The target was hydrogenase maturation factor HypA from a Thermoplasmatota archaeon.

Target sequence: MEAYRKETMHEYSVMRQLVSALLDELEEKGVNKAKEVRIEVGELSFLGNEQLKFAFRTLSKDTILEGAELKVINVESKVRCEECGYEGSVNYSDDPAFHYNVPVISCPECGSNPDIIKGKETKIVGVTAVEEDDET

Starting nanobody, numbered sequentially along the chain: QVQLQESGGGLVQAGGSLRLSCKASGIILSLYINTWYRQAPGKERELVALITKSGDTMTVDSVKGRFTISRDNVQNTVYLEMNNLKPEDTAVYYCNAFTVKGSREYWGQGTQVTVSS

The predicted pose of the binder on its target:
Amino acid sequence: MEAYRKETMHEYSVMRQLVSALLDELEEKGVNKAKEVRIEVGELSFLGNEQLKFAFRTLSKDTILEGAELKVINVESKVRCEECGYEGSVNYSDDPAFHYNVPVISCPECGSNPDIIKGKETKIVGVTAVEEDDET
Amino acid sequence: QVQLQESGGGLVQAGGSLRLSCKASGIILSLYINTWYRQAPGKERELVALITKSGDTMTVDSVKGRFTISRDNVQNTVYLEMNNLKPEDTAVYYCNAFTVKGSREYWGQGTQVTVSS
Repeated sequence: MEAYRKETMHEYSVMRQLVSALLDELEEKGVNKAKEVRIEVGELSFLGNEQLKFAFRTLSKDTILEGAELKVINVESKVRCEECGYEGSVNYSDDPAFHYNVPVISCPECGSNPDIIKGKETKIVGVTAVEEDDET
Repeated sequence: QVQLQESGGGLVQAGGSLRLSCKASGIILSLYINTWYRQAPGKERELVALITKSGDTMTVDSVKGRFTISRDNVQNTVYLEMNNLKPEDTAVYYCNAFTVKGSREYWGQGTQVTVSS
């Protein structure tokens, strides 16, 4: 089985991009304060939830996101194997080495290299704003 | 002109200790998230530790309990105290300062740490 080491800065780098994009969008929409941000995290990204939450808290300091809770929604994988016709999920959730050794994604039926349809991306899926009269 | 200058690297025996310093000029480090990264030969650069604007810290699991990041705001310097060093800690260590406000990021040139077995 081939594996490669996941860079440890990945969660912070991902969150830097998401927070920057979110702040631009919230400014455009006139949002003054957020209390919750929801993101989808694909299981084939192998991102650590605690590391993502720490990165969010760190990057949100001194912004309208400060103090907001990050809700992480894990998204199940979907692959399609052209060799054998398998279409479904793959499961790597039991590997304790997620932070260091990302597995090579293989078709669970035949072992060939499948097309990844879903489960690699991370994206913001929602924001809950704070109403002004809730802050006294 | 902004400059981050790392120092304190060198050759050390396994089990030994080093303290890296990153002195900044042209910026005030406490207005930035300060991060130490490292890059071993043939590997991608990886985060090792960071300290937030307010002074909260994080270290990655591989160095937890062995490395400590700190900042001296009077000296405008960030430190990485490295204890119980292992050969796998051998890398070039880089200082980084980043803030989302204005998307400003600065890098030092790096300092070599070599841990012999």

All structures and binding changes described here were computed, not measured.

## Mutant 1

The nanobody first received p.Thr52Ser/p.Ser54Asp/p.Met58Asp in CDR2. Thr52 and Ser54 had grazed target Thr58 and Lys61, respectively, while Met58 lay against target Phe54.

Under these mutations, predicted binding was worse than for the parent (the best design so far, here the start). No reliable pose emerged. Replacing methionine with a charge beside an aromatic ring may have been costly.

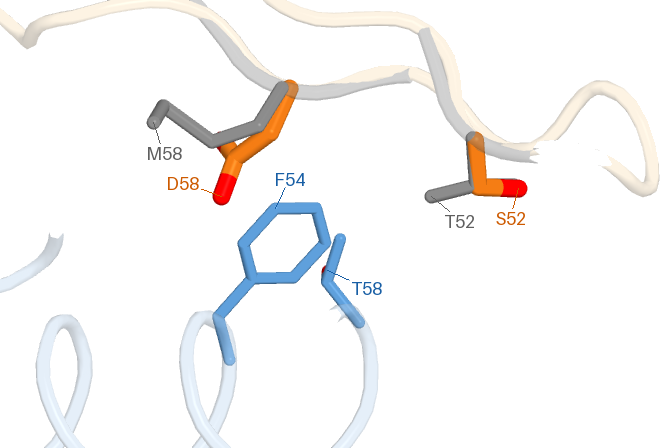
Binder p.Met58Asp/p.Thr52Ser laid onto the parent's pose near target Phe54 and Thr58, with old side chains gray, new ones orange and target residues blue. Only one of the repeated predictions is pictured each time, with dashes for its possible hydrogen bonds; some don't hold up in repeat predictions, and the text doesn't count them.

## Mutant 2

In p.Lys53Met/p.Phe98Tyr, CDR2 lost a lysine that brushed target Lys61 and Asp62. CDR3's Phe98 had rested on target Arg16 and Leu59.

Judged against the parent, the modelled hold was firmer, and this mutant became the parent. Met53 packed against target Lys61, and Tyr98 kept both partners. Binder Ile33 gained target Tyr12, while binder Leu47 and Met58 reached target His10. Removing repulsion between lysines may have helped, though neither mutation was tested alone.

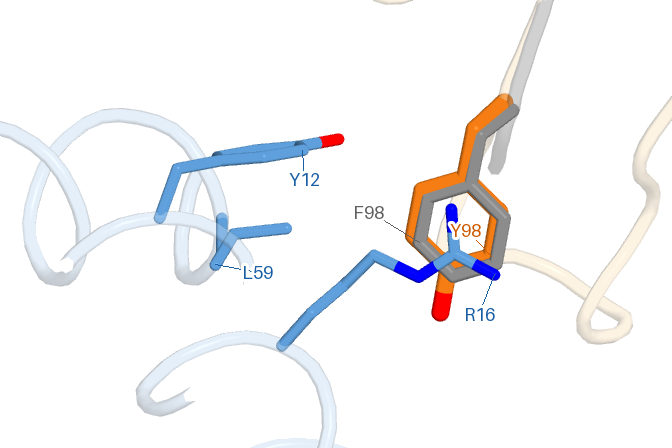
Binder p.Phe98Tyr with target Tyr12, Arg16 and Leu59.

## Mutant 3

Next came p.Asp56Glu/p.Arg104Ala. Asp56 in CDR2 had skimmed target Phe54 and Arg57; Arg104 in CDR3 had no stable partner.

Predicted affinity showed no real departure from the parent, which was retained. The longer Glu56 reached target Phe54 and formed a salt bridge with Arg57, while Ala104 made no steady contact. An added ion pair thus did not guarantee a gain.

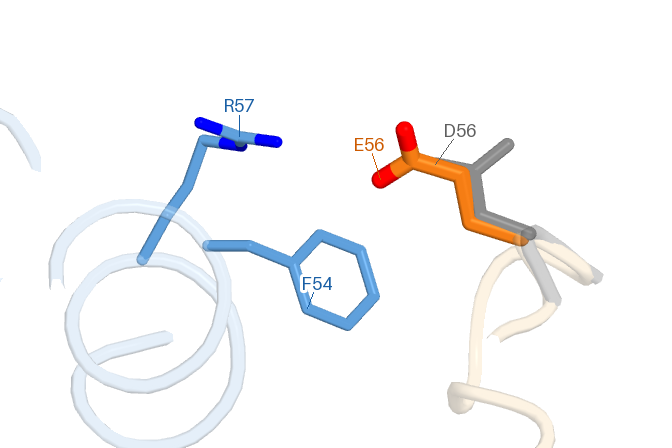
Binder p.Asp56Glu with target Phe54 and Arg57.

## Mutant 4

The mutations p.Thr52Ser/p.Tyr98Phe/p.Lys101Arg altered residues that sat against target Thr58, against Arg16 and Leu59, and lightly on Asp62, respectively.

With them, computed binding was far worse. The pose shifted: Ser52 only grazed target Lys61, and the contacts gained with target Tyr12 and His10 were partly lost. Phe98 and Arg101 kept their predecessors' partners. Losing the tyrosine hydroxyl may have mattered, but the contacts did not show how.

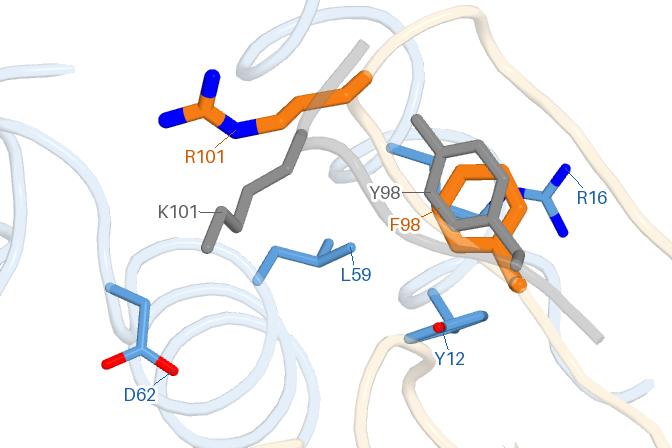
Binder p.Tyr98Phe/p.Lys101Arg with target Tyr12, Arg16, Leu59 and Asp62.

## Mutant 5

In p.Ser54Asp/p.Asp56Glu/p.Lys101Arg, the outgoing serine had no steady partner, the aspartate skimmed target Phe54 and Arg57, and the lysine brushed target Asp62.

Compared with the parent's, this mutant's predicted grip was firmer, and all three mutations were carried forward. Asp54 and Glu56 formed salt bridges with target Lys61 and Arg57, respectively, and Arg101 settled against target Asp62. Together, the acids plausibly complemented this basic patch.

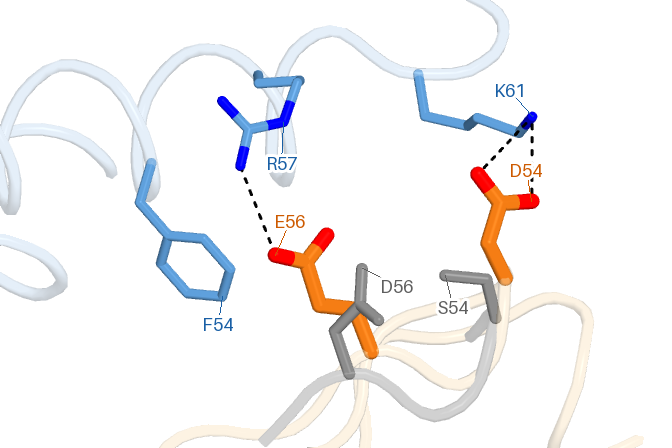
Binder p.Asp56Glu/p.Ser54Asp with target Phe54, Arg57 and Lys61.

## Mutant 6

The pair p.Thr52Ser/p.Thr99Arg replaced one threonine that now leaned on target Phe54 and Thr58, and another, in CDR3, without a stable contact.

Predicted affinity improved, making this the new parent. Ser52 only grazed target Thr58, and Arg99 found no steady partner. However, binder Leu50 gained target Thr58, and binder Val100 moved from target Leu23 to Leu59 and Thr63. Any benefit was probably indirect and dependent on context, since Ser52 had also appeared in two poorer mutants.

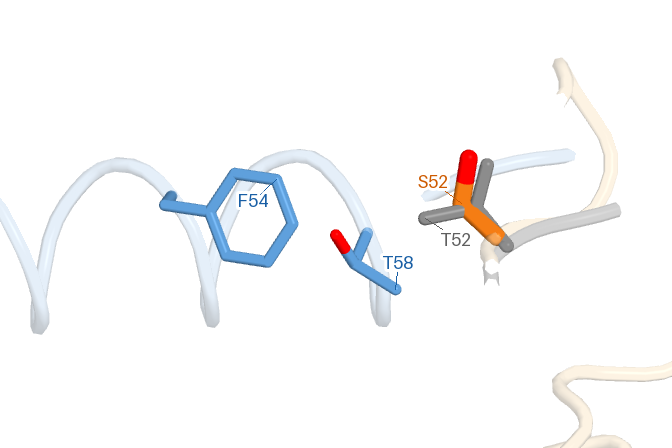
Binder p.Thr52Ser with target Phe54 and Thr58.

## Mutant 7

Before p.Ile33Met/p.Arg101Lys, CDR1's Ile33 nestled against target Tyr12, Thr58 and Leu59, and Arg101 lightly touched target Asp62.

Under this pair, modelled binding was much worse. Met33 lost target Leu59, Lys101 still brushed Asp62, and the pose slid away from target His10. Branched isoleucine may have filled this spot better than flexible methionine.

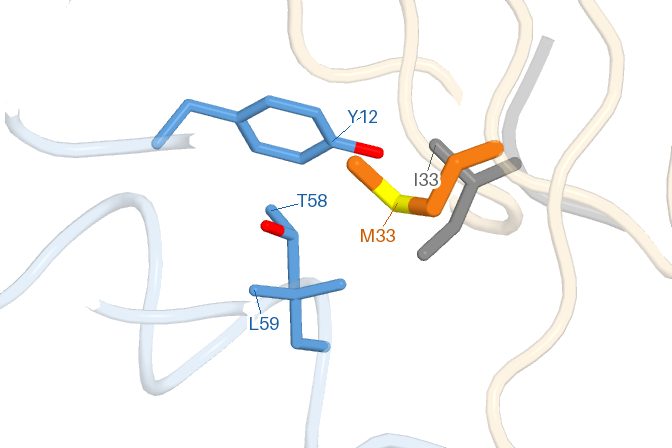
Binder p.Ile33Met with target Tyr12, Thr58 and Leu59.

## Mutant 8

The set p.Thr35Asn/p.Ser52Arg/p.Tyr98Arg changed all three CDRs. Thr35 and Ser52 had grazed target Tyr12 and Thr58, respectively; Tyr98 lay on target Arg16 and Leu59.

Against the parent, the predicted hold was far looser, with no dependable pose. Arg98 might have repelled target Arg16, and Arg52 might have crowded its neighbours.

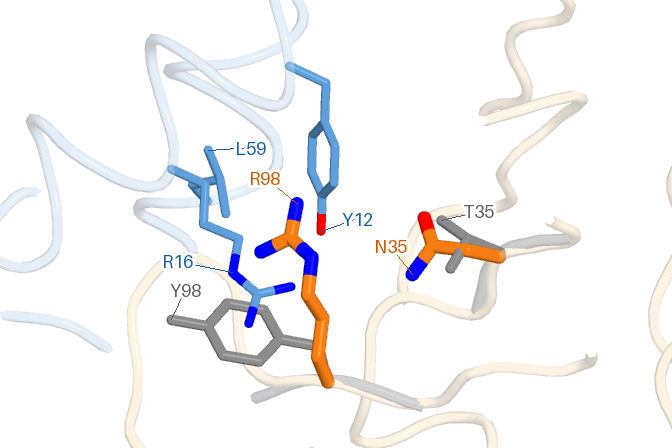
Binder p.Tyr98Arg/p.Thr35Asn laid onto the parent's pose near target Tyr12, Arg16 and Leu59.

## Mutant 9

Both sites in p.Tyr98Leu/p.Glu105Arg faced target Arg16 from CDR3, Tyr98 by packing and Glu105 through a salt bridge.

Computed affinity declined sharply, and no convincing complex formed. The charge reversal probably turned attraction into repulsion, while leucine offered no ring for the target's arginine to lie against.

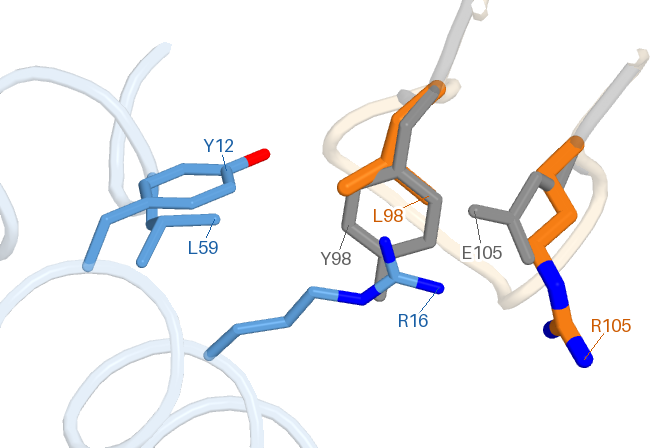
Binder p.Tyr98Leu/p.Glu105Arg laid onto the parent's pose near target Tyr12, Arg16 and Leu59.

## Mutant 10

With p.Ile33Pro/p.Tyr98Phe, both residues flanking target Leu59 changed. Ile33 had also touched target Tyr12 and Thr58, and Tyr98 target Arg16.

Binding under these mutations was predicted to be far worse. Pro33 kept only target Thr58, whereas Phe98 retained both partners. Proline likely left hydrophobic surface uncovered, though the missing hydroxyl could also have contributed.

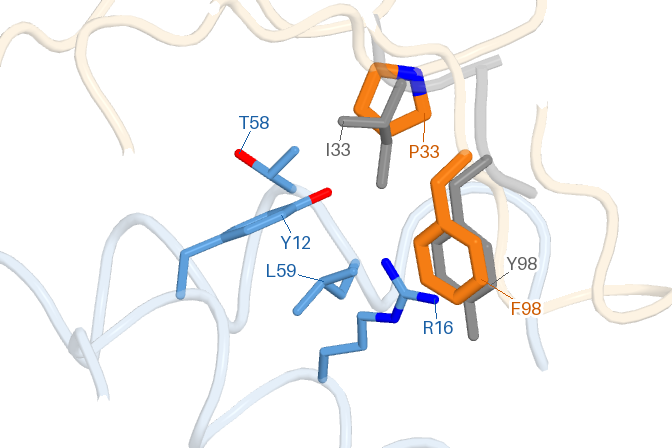
Binder p.Tyr98Phe/p.Ile33Pro with target Tyr12, Arg16, Thr58 and Leu59.

## Mutant 11

In CDR2, p.Leu50Lys/p.Ser52Asn replaced a leucine seated among target Tyr12, Phe54 and Thr58, and a serine at the edge of that threonine.

Relative to the parent, the expected hold was much looser, and the pose was unresolved. Burying lysine's charge in this largely nonpolar patch was a likely penalty.

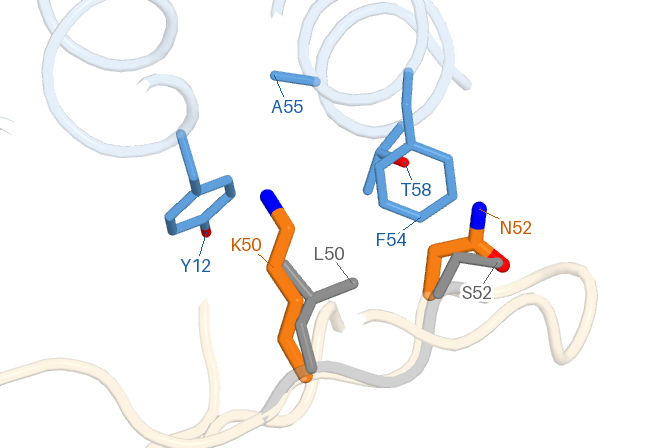
Binder p.Leu50Lys/p.Ser52Asn laid onto the parent's pose near target Tyr12, Phe54, Ala55 and Thr58.

## Mutant 12

The pair p.Leu50Gly/p.Tyr98Met removed the same leucine, along with the ring resting on target Arg16 and Leu59.

Predicted affinity fell steeply, again without a trustworthy pose. Glycine presumably left a cavity, and methionine could not reproduce tyrosine's flat face.

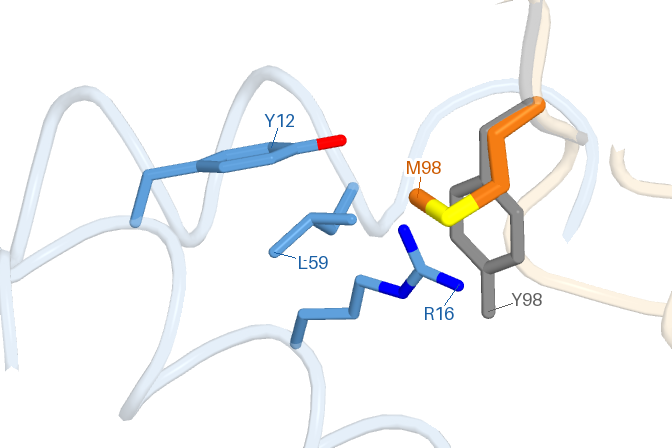
Binder p.Tyr98Met laid onto the parent's pose near target Tyr12, Arg16 and Leu59.

## Mutant 13

In p.Leu50Phe/p.Tyr98Ile, a ring replaced the leucine beside target Tyr12, Phe54 and Thr58, and a branched chain replaced the tyrosine beside target Arg16 and Leu59.

Under this combination, computed binding was far worse. Phe50 kept all three partners, but Ile98 lost target Leu59, and binder Val100 lost target Leu59 and Thr63. This suggested weakened CDR3 packing, although Phe50's bulk could not be excluded.

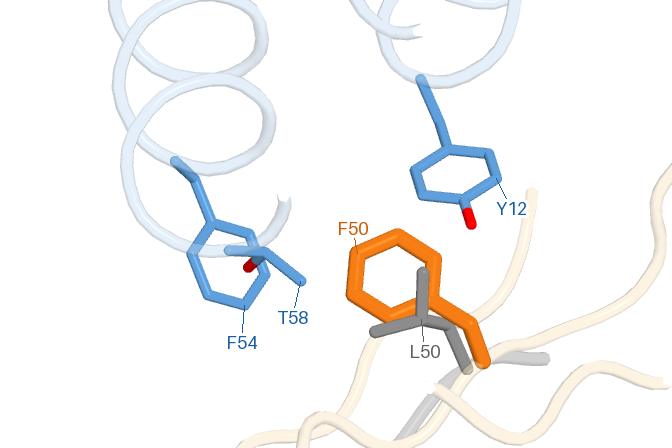
Binder p.Leu50Phe with target Tyr12, Phe54 and Thr58.

## Mutant 14

Before p.Asp54Glu/p.Tyr98Asp, Asp54 paired with target Lys61, and Tyr98 covered target Arg16 and Leu59.

Judged against the parent, the modelled grip was looser. Glu54 preserved its salt bridge, and new ones joined Asp98 to target Arg16 and binder Arg99 to target Asp62. Yet Asp98 lost target Leu59, and other packing loosened. The ion pairs apparently could not replace the ring.

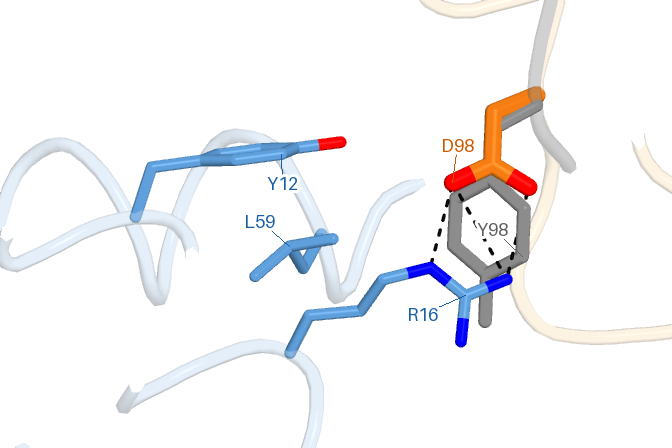
Binder p.Tyr98Asp with target Tyr12, Arg16 and Leu59.

## Mutant 15

In p.Met53Ile/p.Glu56Asp/p.Arg104Lys, the outgoing methionine leaned on target Lys61, the glutamate engaged target Phe54 and Arg57, and the arginine had no steady partner.

Predicted affinity was essentially unchanged, so the parent stayed. Ile53 kept target Lys61, and Lys104 remained unengaged. Asp56 kept target Phe54 but lost the salt bridge, again suggesting that this bridge contributed little.

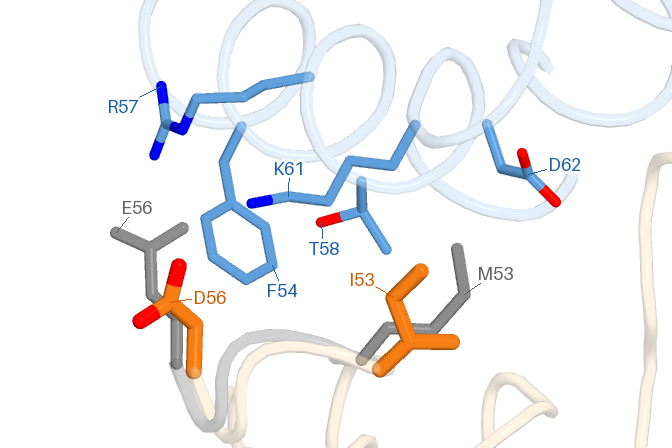
Binder p.Glu56Asp/p.Met53Ile with target Phe54, Arg57, Thr58, Lys61 and Asp62.

## What the predictions favored

Mutant 6 was best overall, carrying p.Thr52Ser/p.Lys53Met/p.Ser54Asp/p.Asp56Glu/p.Phe98Tyr/p.Thr99Arg/p.Lys101Arg. Its predicted binding far exceeded the starting nanobody's, with moderate confidence in the interface.

Final sequence: QVQLQESGGGLVQAGGSLRLSCKASGIILSLYINTWYRQAPGKERELVALISMDGETMTVDSVKGRFTISRDNVQNTVYLEMNNLKPEDTAVYYCNAYRVRGSREYWGQGTQVTVSS

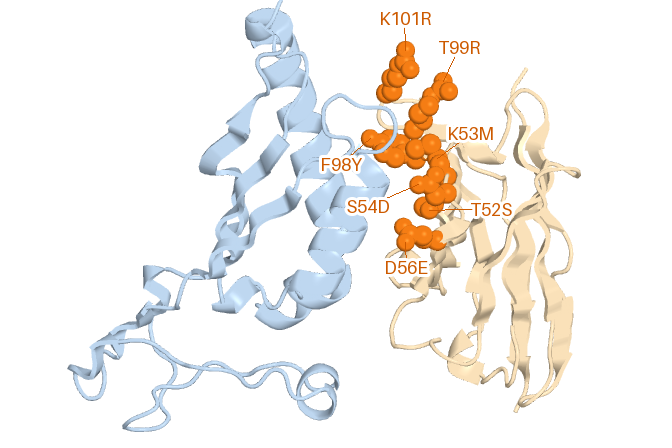
The final complex, with the target pale blue, the binder pale orange and side chains differing from the start as orange spheres.

Because mutations came in groups, individual preferences remained inferences. The predictions favored hydrophobic cover for target Tyr12, Phe54, Thr58 and Leu59, supplied by binder Ile33, Leu47, Leu50, Met58 and Val100. At target Arg16, they favored binder Tyr98 alongside acidic Glu105. Near target Lys61, they favored a nonpolar binder residue at 53 and an acid at 54. Binder position 56 tolerated either acid, and 104 seemed permissive.

The changes to avoid were charges at binder positions 50 or 58, loss of the leucine at 50, isoleucine at 33 or tyrosine at 98, and positive charge facing target Arg16.